The starting design is a nanobody modelled against the ETS domain-containing protein of Helobdella robusta. All structures and binding effects described here come from computation, and none has been measured.

Target: GCSGQIQLWQFLLELLSDAGNSNFISWEGDGGEFKLVDPDEVARKWGEKKSKPNMNYDKLSRALRYYYDKNIMAKVQGKRYAYKFDFVGLAQALQPPSTNG

Starting design: QVQLQESGGGLVQPGGSLRLSCAASGSVEDFLGMGWYRQPPGKQREWVATIINATDLFYADSVKGRFAISRDNAKNTVYLQMNDLKPEDTAVYYCNAAWYGSASWGQGTQVTVSS

Structure prediction before any mutation:
């Protein structure tokens, strides 16, 4: 099946919400930090979700860097495969109630 | 499309408590996560709390120990219990929810902490 509506950040939150996935992705640190414990497995599962059999971590990590410019995520300096959600930026990127509406 | 309705705001004295509710309606099978945000007068919107599933709870430092987020799965409703309220908690409180391919904001509920 194809789910063209799901975004990578939504997919990662889905994986993180299931403790059964802790062998390859888990929350760490304070305030939204997480680690790709097995980055290749995360990339494989993302590829399955999007019907993209050539998905790999290099491609997934490039997609995550796009989120830095959108203020959705940041890379955790000094920690390999570690990222942090920016819940303020994420909420603003979705549908902010900023004007007449 | 999912609609969100906040309720429970009002005027309260310092040290008091309020419980905010954010009820979701519409055709949403699973929520990925829900959060509370607030906009104090003359300031930018700030994050307050997030719940992802019943077990992953995150709080801003300014509210830890005073606020508690929870979820009622049967009612598709998320709550924010606010205790020991202070004048700096005065703000419009918004809820936000995300699910597959979409996200929604509520219209906001005013909380005023004043003697």
């Amino acid at each position: 099946g194809c789910s063209g509506q799901i975004q990578l950040w939504q997919f990662l939150l889905e994986l993180l919400s299931d403790a059964g996935n802790s062998n390859f992705i888990s929350w760490e640190g304070d305030g939204g930090e997480f680690k790709l414990v097995d980055p290749d497995e995360v990339a494989r599962k993302w590829g399955e979700k999007k019907s993209k059999p050539n998905m790999n971590y290099d491609k997934l990590s490039r997609a995550l860097r796009y989120y830095y410019d959108k203020n959705i995520m940041a890379k955790v300096q000094g920690k390999r495969y570690a990222y942090k959600f920016d819940f303020v930026g994420l909420a603003q990127a979705l549908q902010p109630p900023s004007t007449n509406g | 499309q999912v609609q969100l309705q906040e309720s429970g705001g009002g005027l309260v004295q310092p040290g008091g408590s309020l419980r905010l509710s954010c009820a979701a309606s519409g055709s949403v099978e699973d929520f990925l996560g829900m959060g509370w945000y607030r906009q104090p007068p003359g300031k930018q919107r700030e994050w307050v709390a997030t719940i992802i599933n019943a077990t992953d709870l995150f709080y801003a430092d300014s509210v830890k120990g005073r606020f508690a987020i929870s979820r009622d799965n049967a009612k598709n409703t998320v709550y924010l219990q606010m205790n020991d309220l202070k004048p700096e908690d005065t703000a419009v409180y918004y809820c936000n929810a995300a699910w597959y391919g979409s996200a929604s904001w509520g219209q906001g509920t005013q909380v005023t902490v004043s003697s």

Residues are numbered sequentially along each chain, not by an antibody scheme. The binder uses its framework as well as its loops. Its W47, T50 and Y37 gather around target F87, while W105 rests on target A91, Q95 and P96. In CDR2, I52, D56 and F58 surround target W27, and nearby framework K64 forms a salt bridge with target D30. CDR1 L32 and CDR3 Y100 meet the target helix bearing E14.

## N53G and Y100G

Binder N53 only grazes target S17, whereas Y100 lies against target I6 and E14 and hydrogen bonds to the latter. Together, the edits seem to enhance predicted affinity, and the variant becomes the incumbent. Neither glycine keeps a steady contact, so the contacts do not explain the gain, and neither edit can be credited alone.

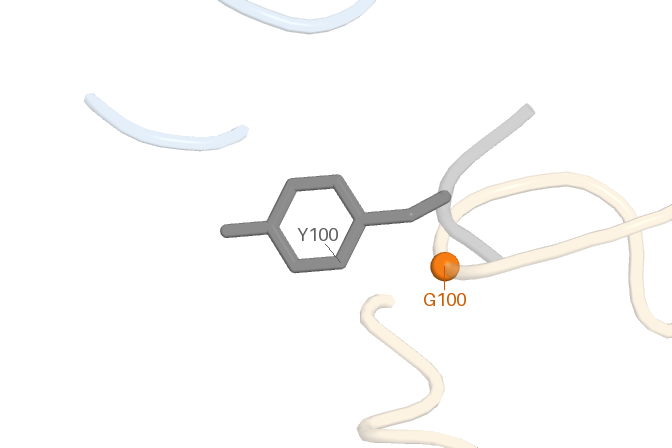
Y100G, with the old side chain gray and the new residue orange; target residues, blue in these close-ups, are too distant to be drawn here. Each close-up shows one of several predicted models, with close polar atoms joined by dashes; the discussion ignores those that don't recur across predictions.

## D56S and S104A

Binder D56 hydrogen bonds to target W27, and CDR3 S104 brushes target Q95. The computed call on this pair is neutral, so the incumbent stays. The pose shifts and A104 has no lasting contact, but S56 keeps the hydrogen bond and leans on W27. A small polar group may suffice here without a charge.

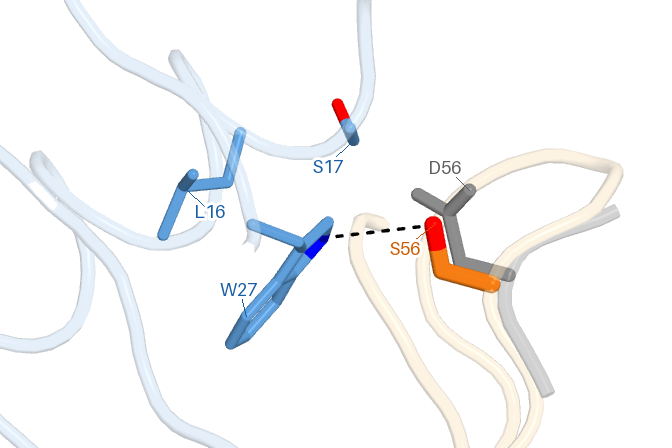
D56S beside target L16, S17 and W27.

## A103N

In CDR3, A103 lightly touches target L94 and Q95. Carrying A103N, the binder is predicted to interact more weakly than the incumbent, which stays. The asparagine contacts L94 and hydrogen bonds to its backbone, but the pose moves. Binder Y37 loses its bond to the target F87 backbone and K64 its salt bridge, which probably outweighs the new bond.

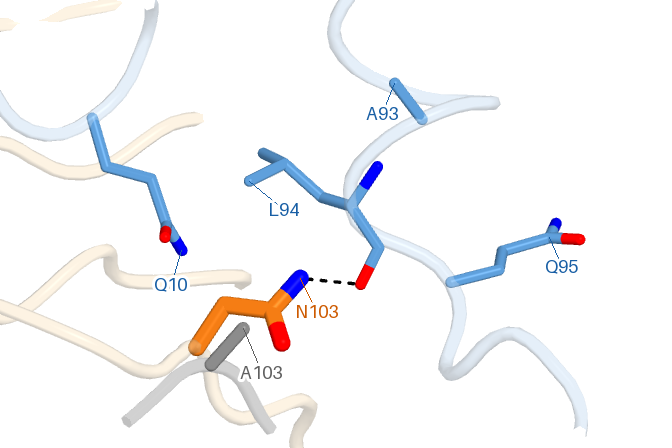
A103N near target Q10, A93, L94 and Q95.

## L32A, N96D and S104V

Binder L32 sits against target L13 and E14, CDR3 N96 against target A91, and S104 just reaches target Q95. Consider this combination, which greatly worsens predicted binding and is dropped. No reliable pose emerges. Lost hydrophobic cover at 32 or a charge beside A91 could be responsible, but the edits cannot be separated.

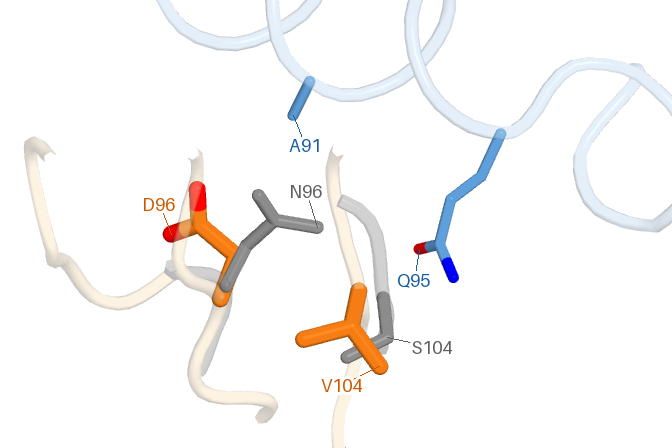
N96D and S104V, laid onto the incumbent's pose near target A91 and Q95.

## F58N

Binder F58 spans target W27, F87 and the loop from D30 to G32. On the prediction, I'd call F58N a heavy loser for binding, and it is discarded. The model cannot place this variant with confidence. A small polar amide is probably a poor partner for the target's aromatic rings.

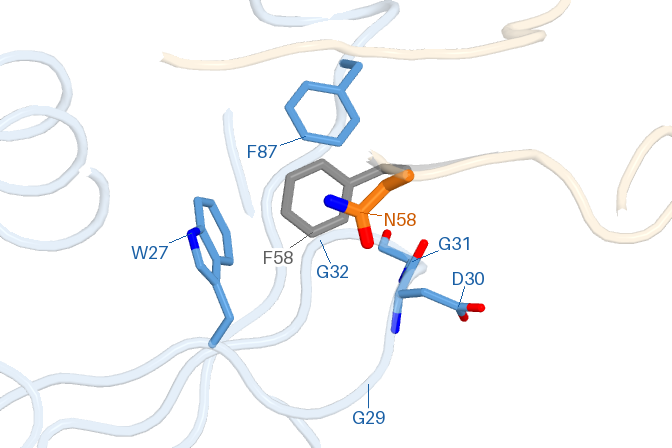
F58N, laid onto the incumbent's pose near target W27, G29 to G32, and F87.

## F58L

The same phenylalanine, lying across target W27, F87 and the D30 loop, now becomes leucine. It would seem that F58L leaves predicted affinity higher, making this the incumbent. L58 retains target W27, D30 and F87 while releasing G31 and G32, and binder W99 picks up target Q10. Leucine may supply the hydrophobic contact without crowding the loop.

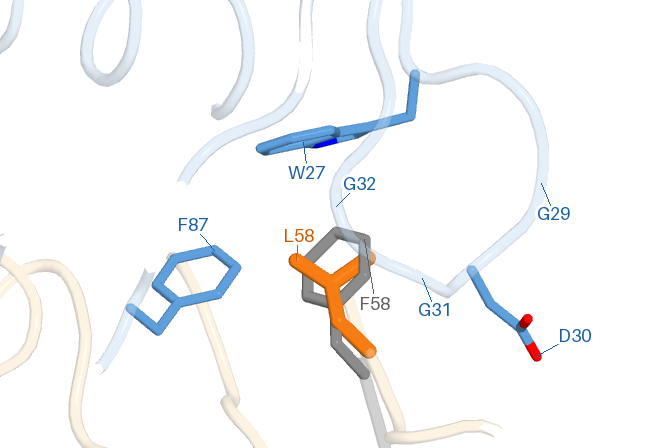
F58L among target W27, G29 to G32, and F87.

## A98I

In CDR3, A98 makes only glancing contact with target W9, L13, L90 and L94. A98I seems to enhance modelled affinity and is carried forward. Isoleucine settles against W9, L90 and L94, likely filling hydrophobic space that alanine leaves open. Binder L32, D56 and A103 also gain packing, although contacts with target Q95 and the W99 contact with target Q10 fall away.

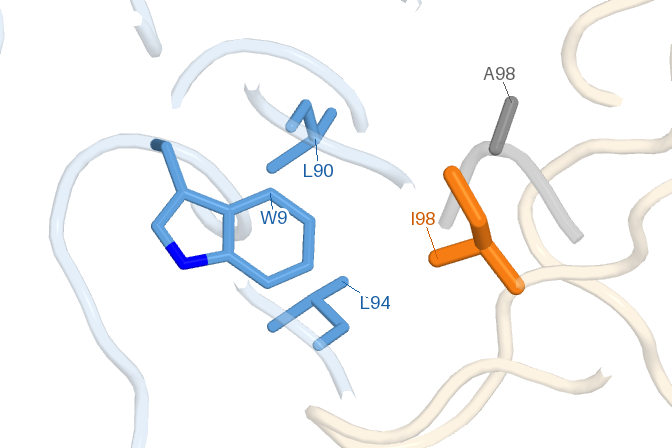
A98I facing target W9, L90 and L94.

## T50P

In CDR2, T50 skims target F87. The computed verdict on T50P is strongly unfavorable, and the incumbent stands. No dependable pose is found. Proline removes a backbone hydrogen bond donor and restricts the chain, so it may distort the strand supporting CDR2.

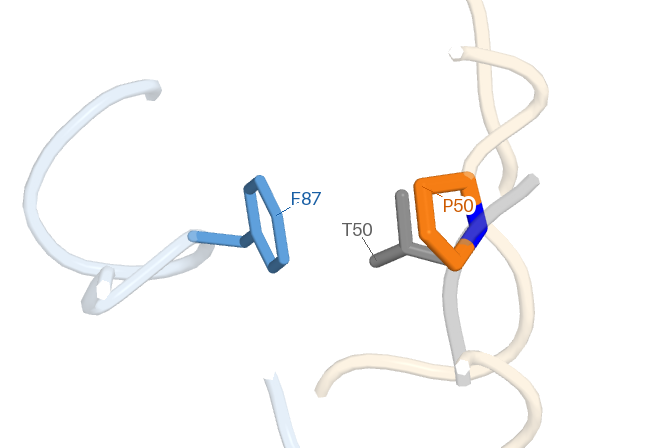
T50P beside target F87.

## V28I, G101D and A103N

CDR1 V28 has no regular target contact, CDR3 G101 grazes target W9, Q10 and L94, and A103 rests on L94. With these edits, the binder's predicted interaction is stronger than the incumbent's, and all are kept. I28 and D101 change little in contact, and binder I98 lets go of target L90. N103 stays on L94 and hydrogen bonds to the target A91 backbone. That bond may help, but A103N alone fared worse in an earlier background, and no edit is isolated here.

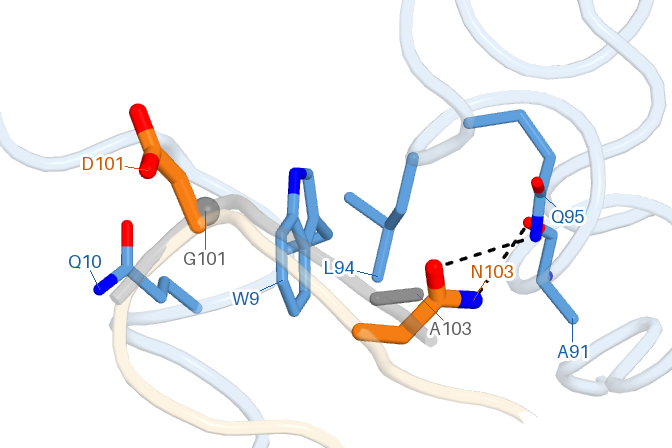
A103N and G101D near target W9, Q10, A91, L94 and Q95.

## N96Y

Binder N96 now lies at the fringe of target A91. Consider N96Y, which sharply worsens predicted binding and is not kept. The variant has no trustworthy pose. Light contact need not mean spare room, and tyrosine is plausibly too bulky for this spot.

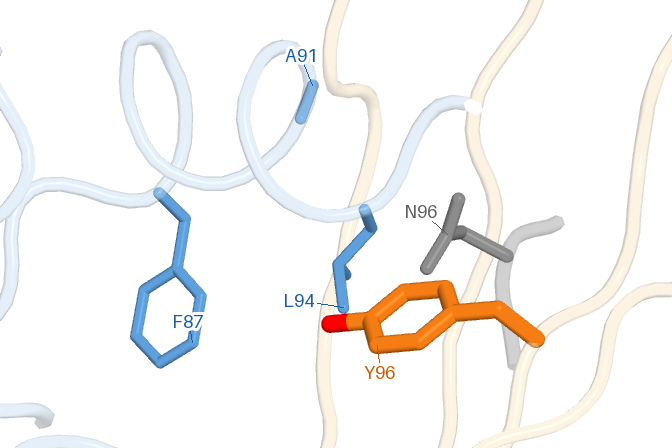
N96Y near target F87, A91 and L94.

## L32I, D56I and L57I

Binder L32 covers target Q10, L13 and E14, D56 touches and hydrogen bonds to target W27, and CDR2 L57 brushes target D30. I'd call this set a predicted loser, leaving the incumbent in place. I32 no longer reaches E14, I56 touches W27 but cannot hydrogen bond through its side chain, and I57 remains peripheral. Either lost interaction could account for the decline.

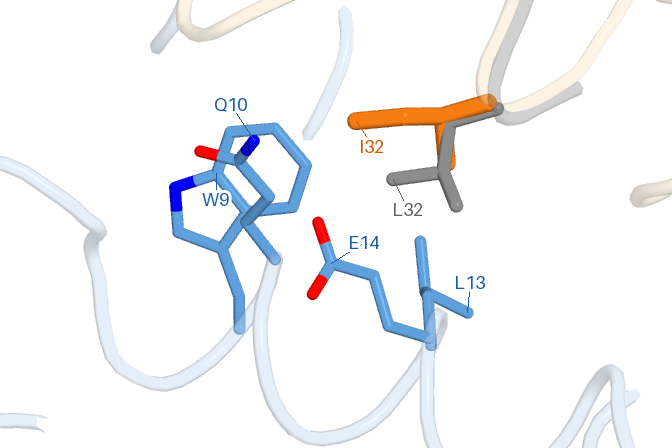
L32I against target W9, Q10, L13 and E14.

## L32N

This time L32, on target Q10, L13 and E14, changes alone. It would seem that L32N leaves predicted affinity far lower, and it is set aside. Of those partners, asparagine keeps only Q10, and binder I98 regaining target L90 does not compensate. The helix face around L13 appears to need leucine's nonpolar reach.

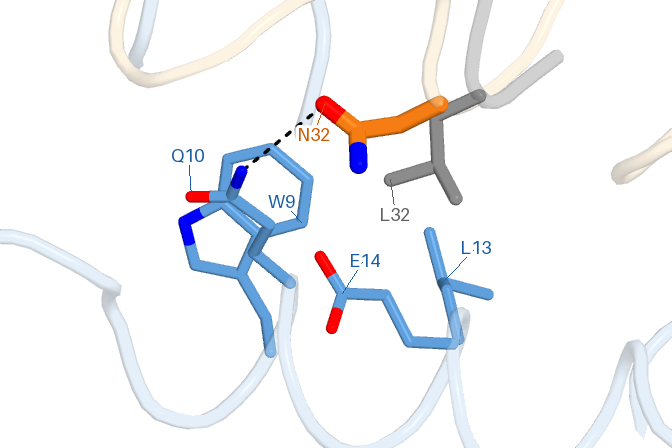
L32N against target W9, Q10, L13 and E14.

## G53S and N96M

Binder G53 is in faint contact with target S17, as N96 is with target A91. The pair seems to diminish computed affinity severely, so the incumbent holds. Both new residues remain marginal, while binder I52 loses target W27 and T50 gains target F87. Crowding at 96 would fit the tyrosine result, but serine could equally disturb the CDR2 turn.

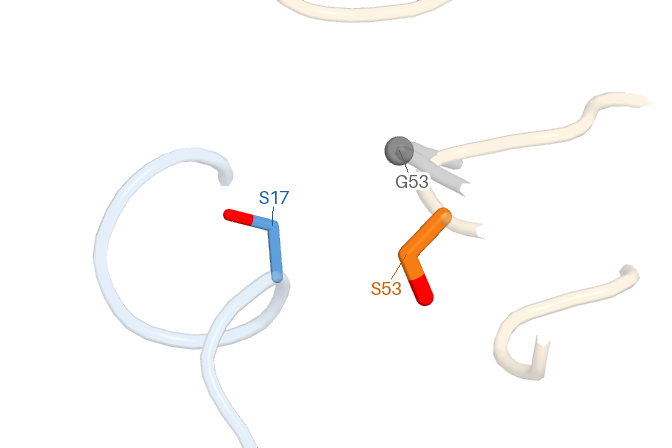
G53S beside target S17.

## L58F

Binder L58 contacts target W27, D30 and F87, and this edit restores the original ring. The predicted effect is strongly unfavorable, so leucine stays. Phenylalanine again reaches target G31 and G32, but binder K64 loses its packing against D30. Broader contact appears to make a poorer fit with this loop.

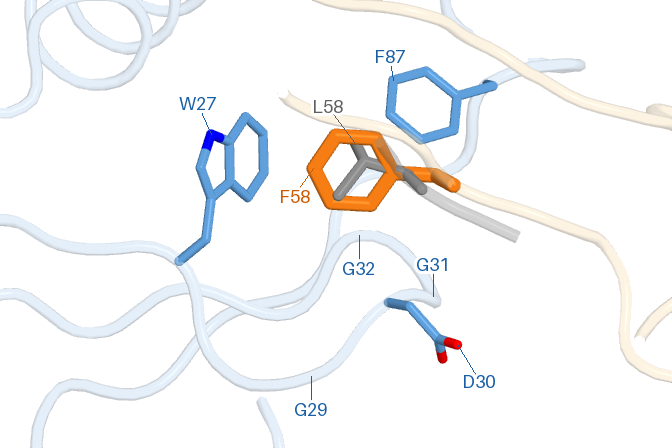
L58F among target W27, G29 to G32, and F87.

## L58V

Here the leucine bridging target W27, D30 and F87 is shortened. Carrying L58V, the binder is expected to interact far more weakly than the incumbent, which remains. Valine keeps W27 and F87 but misses D30, and the backbone hydrogen bond between binder Y59 and D30 disappears. Valine is probably too short to hold the loop.

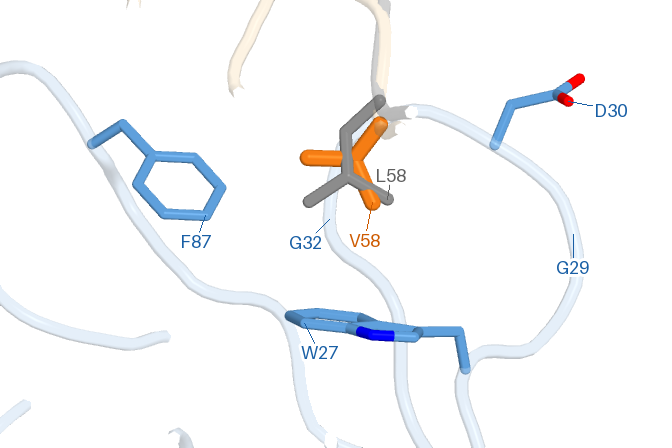
L58V near target W27, G29, D30, G32 and F87.

## N103V

Binder N103 lies on target L94 and hydrogen bonds to the target A91 backbone. Consider N103V, which leaves predicted binding about the same and does not displace the incumbent. Valine gives up the bond but contacts target L94 and Q95, while binder I98 and T50 gain target L90 and F87, respectively. Packing can apparently substitute for the bond.

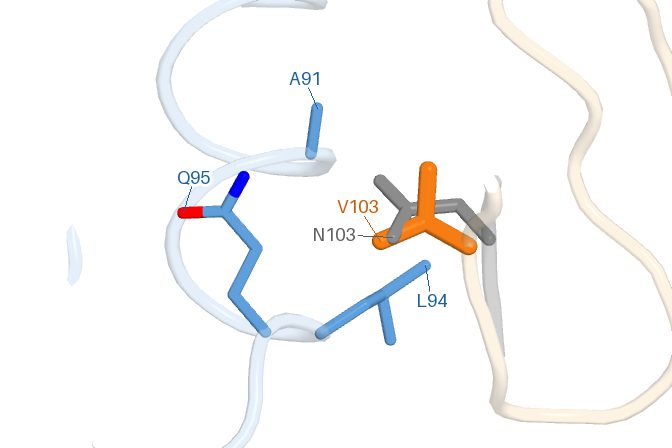
N103V beside target A91, L94 and Q95.

## What the target wants

The best design carries V28I, N53G, F58L, A98I, Y100G, G101D and A103N. It has a confidently modelled interface and is predicted to bind far better than the start.

Final design: QVQLQESGGGLVQPGGSLRLSCAASGSIEDFLGMGWYRQPPGKQREWVATIIGATDLLYADSVKGRFAISRDNAKNTVYLQMNDLKPEDTAVYYCNAIWGDSNSWGQGTQVTVSS

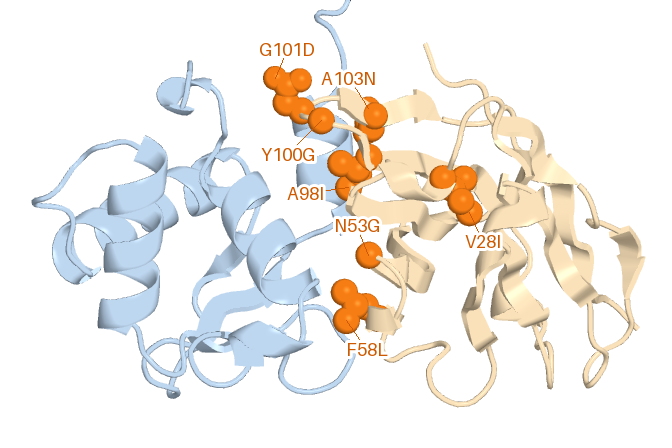
The final complex, with the target pale blue, the binder pale orange and side chains that differ from the start as orange spheres.

The predictions favor well-fitted aliphatic side chains on the binder: leucine at 58 against target W27, D30 and F87, isoleucine at 98 against target W9 and L94, and leucine at 32 across target Q10, L13 and E14. Position 56 appears suited to a small hydrogen bonding partner for target W27, while 103 accepts asparagine or valine beside target L94.

The supporting contacts were never edited directly but persist in the best design. Binder Y37 and W47 hold target F87, I52 meets target W27, W105 covers target A91 and Q95, and Y59 and K64 secure target D30.

The predictions argue against asparagine at 32 or 58, valine or phenylalanine in place of L58, and proline at 50. They also favor keeping N96, since every variant that replaces it fares far worse, although only tyrosine is tested alone.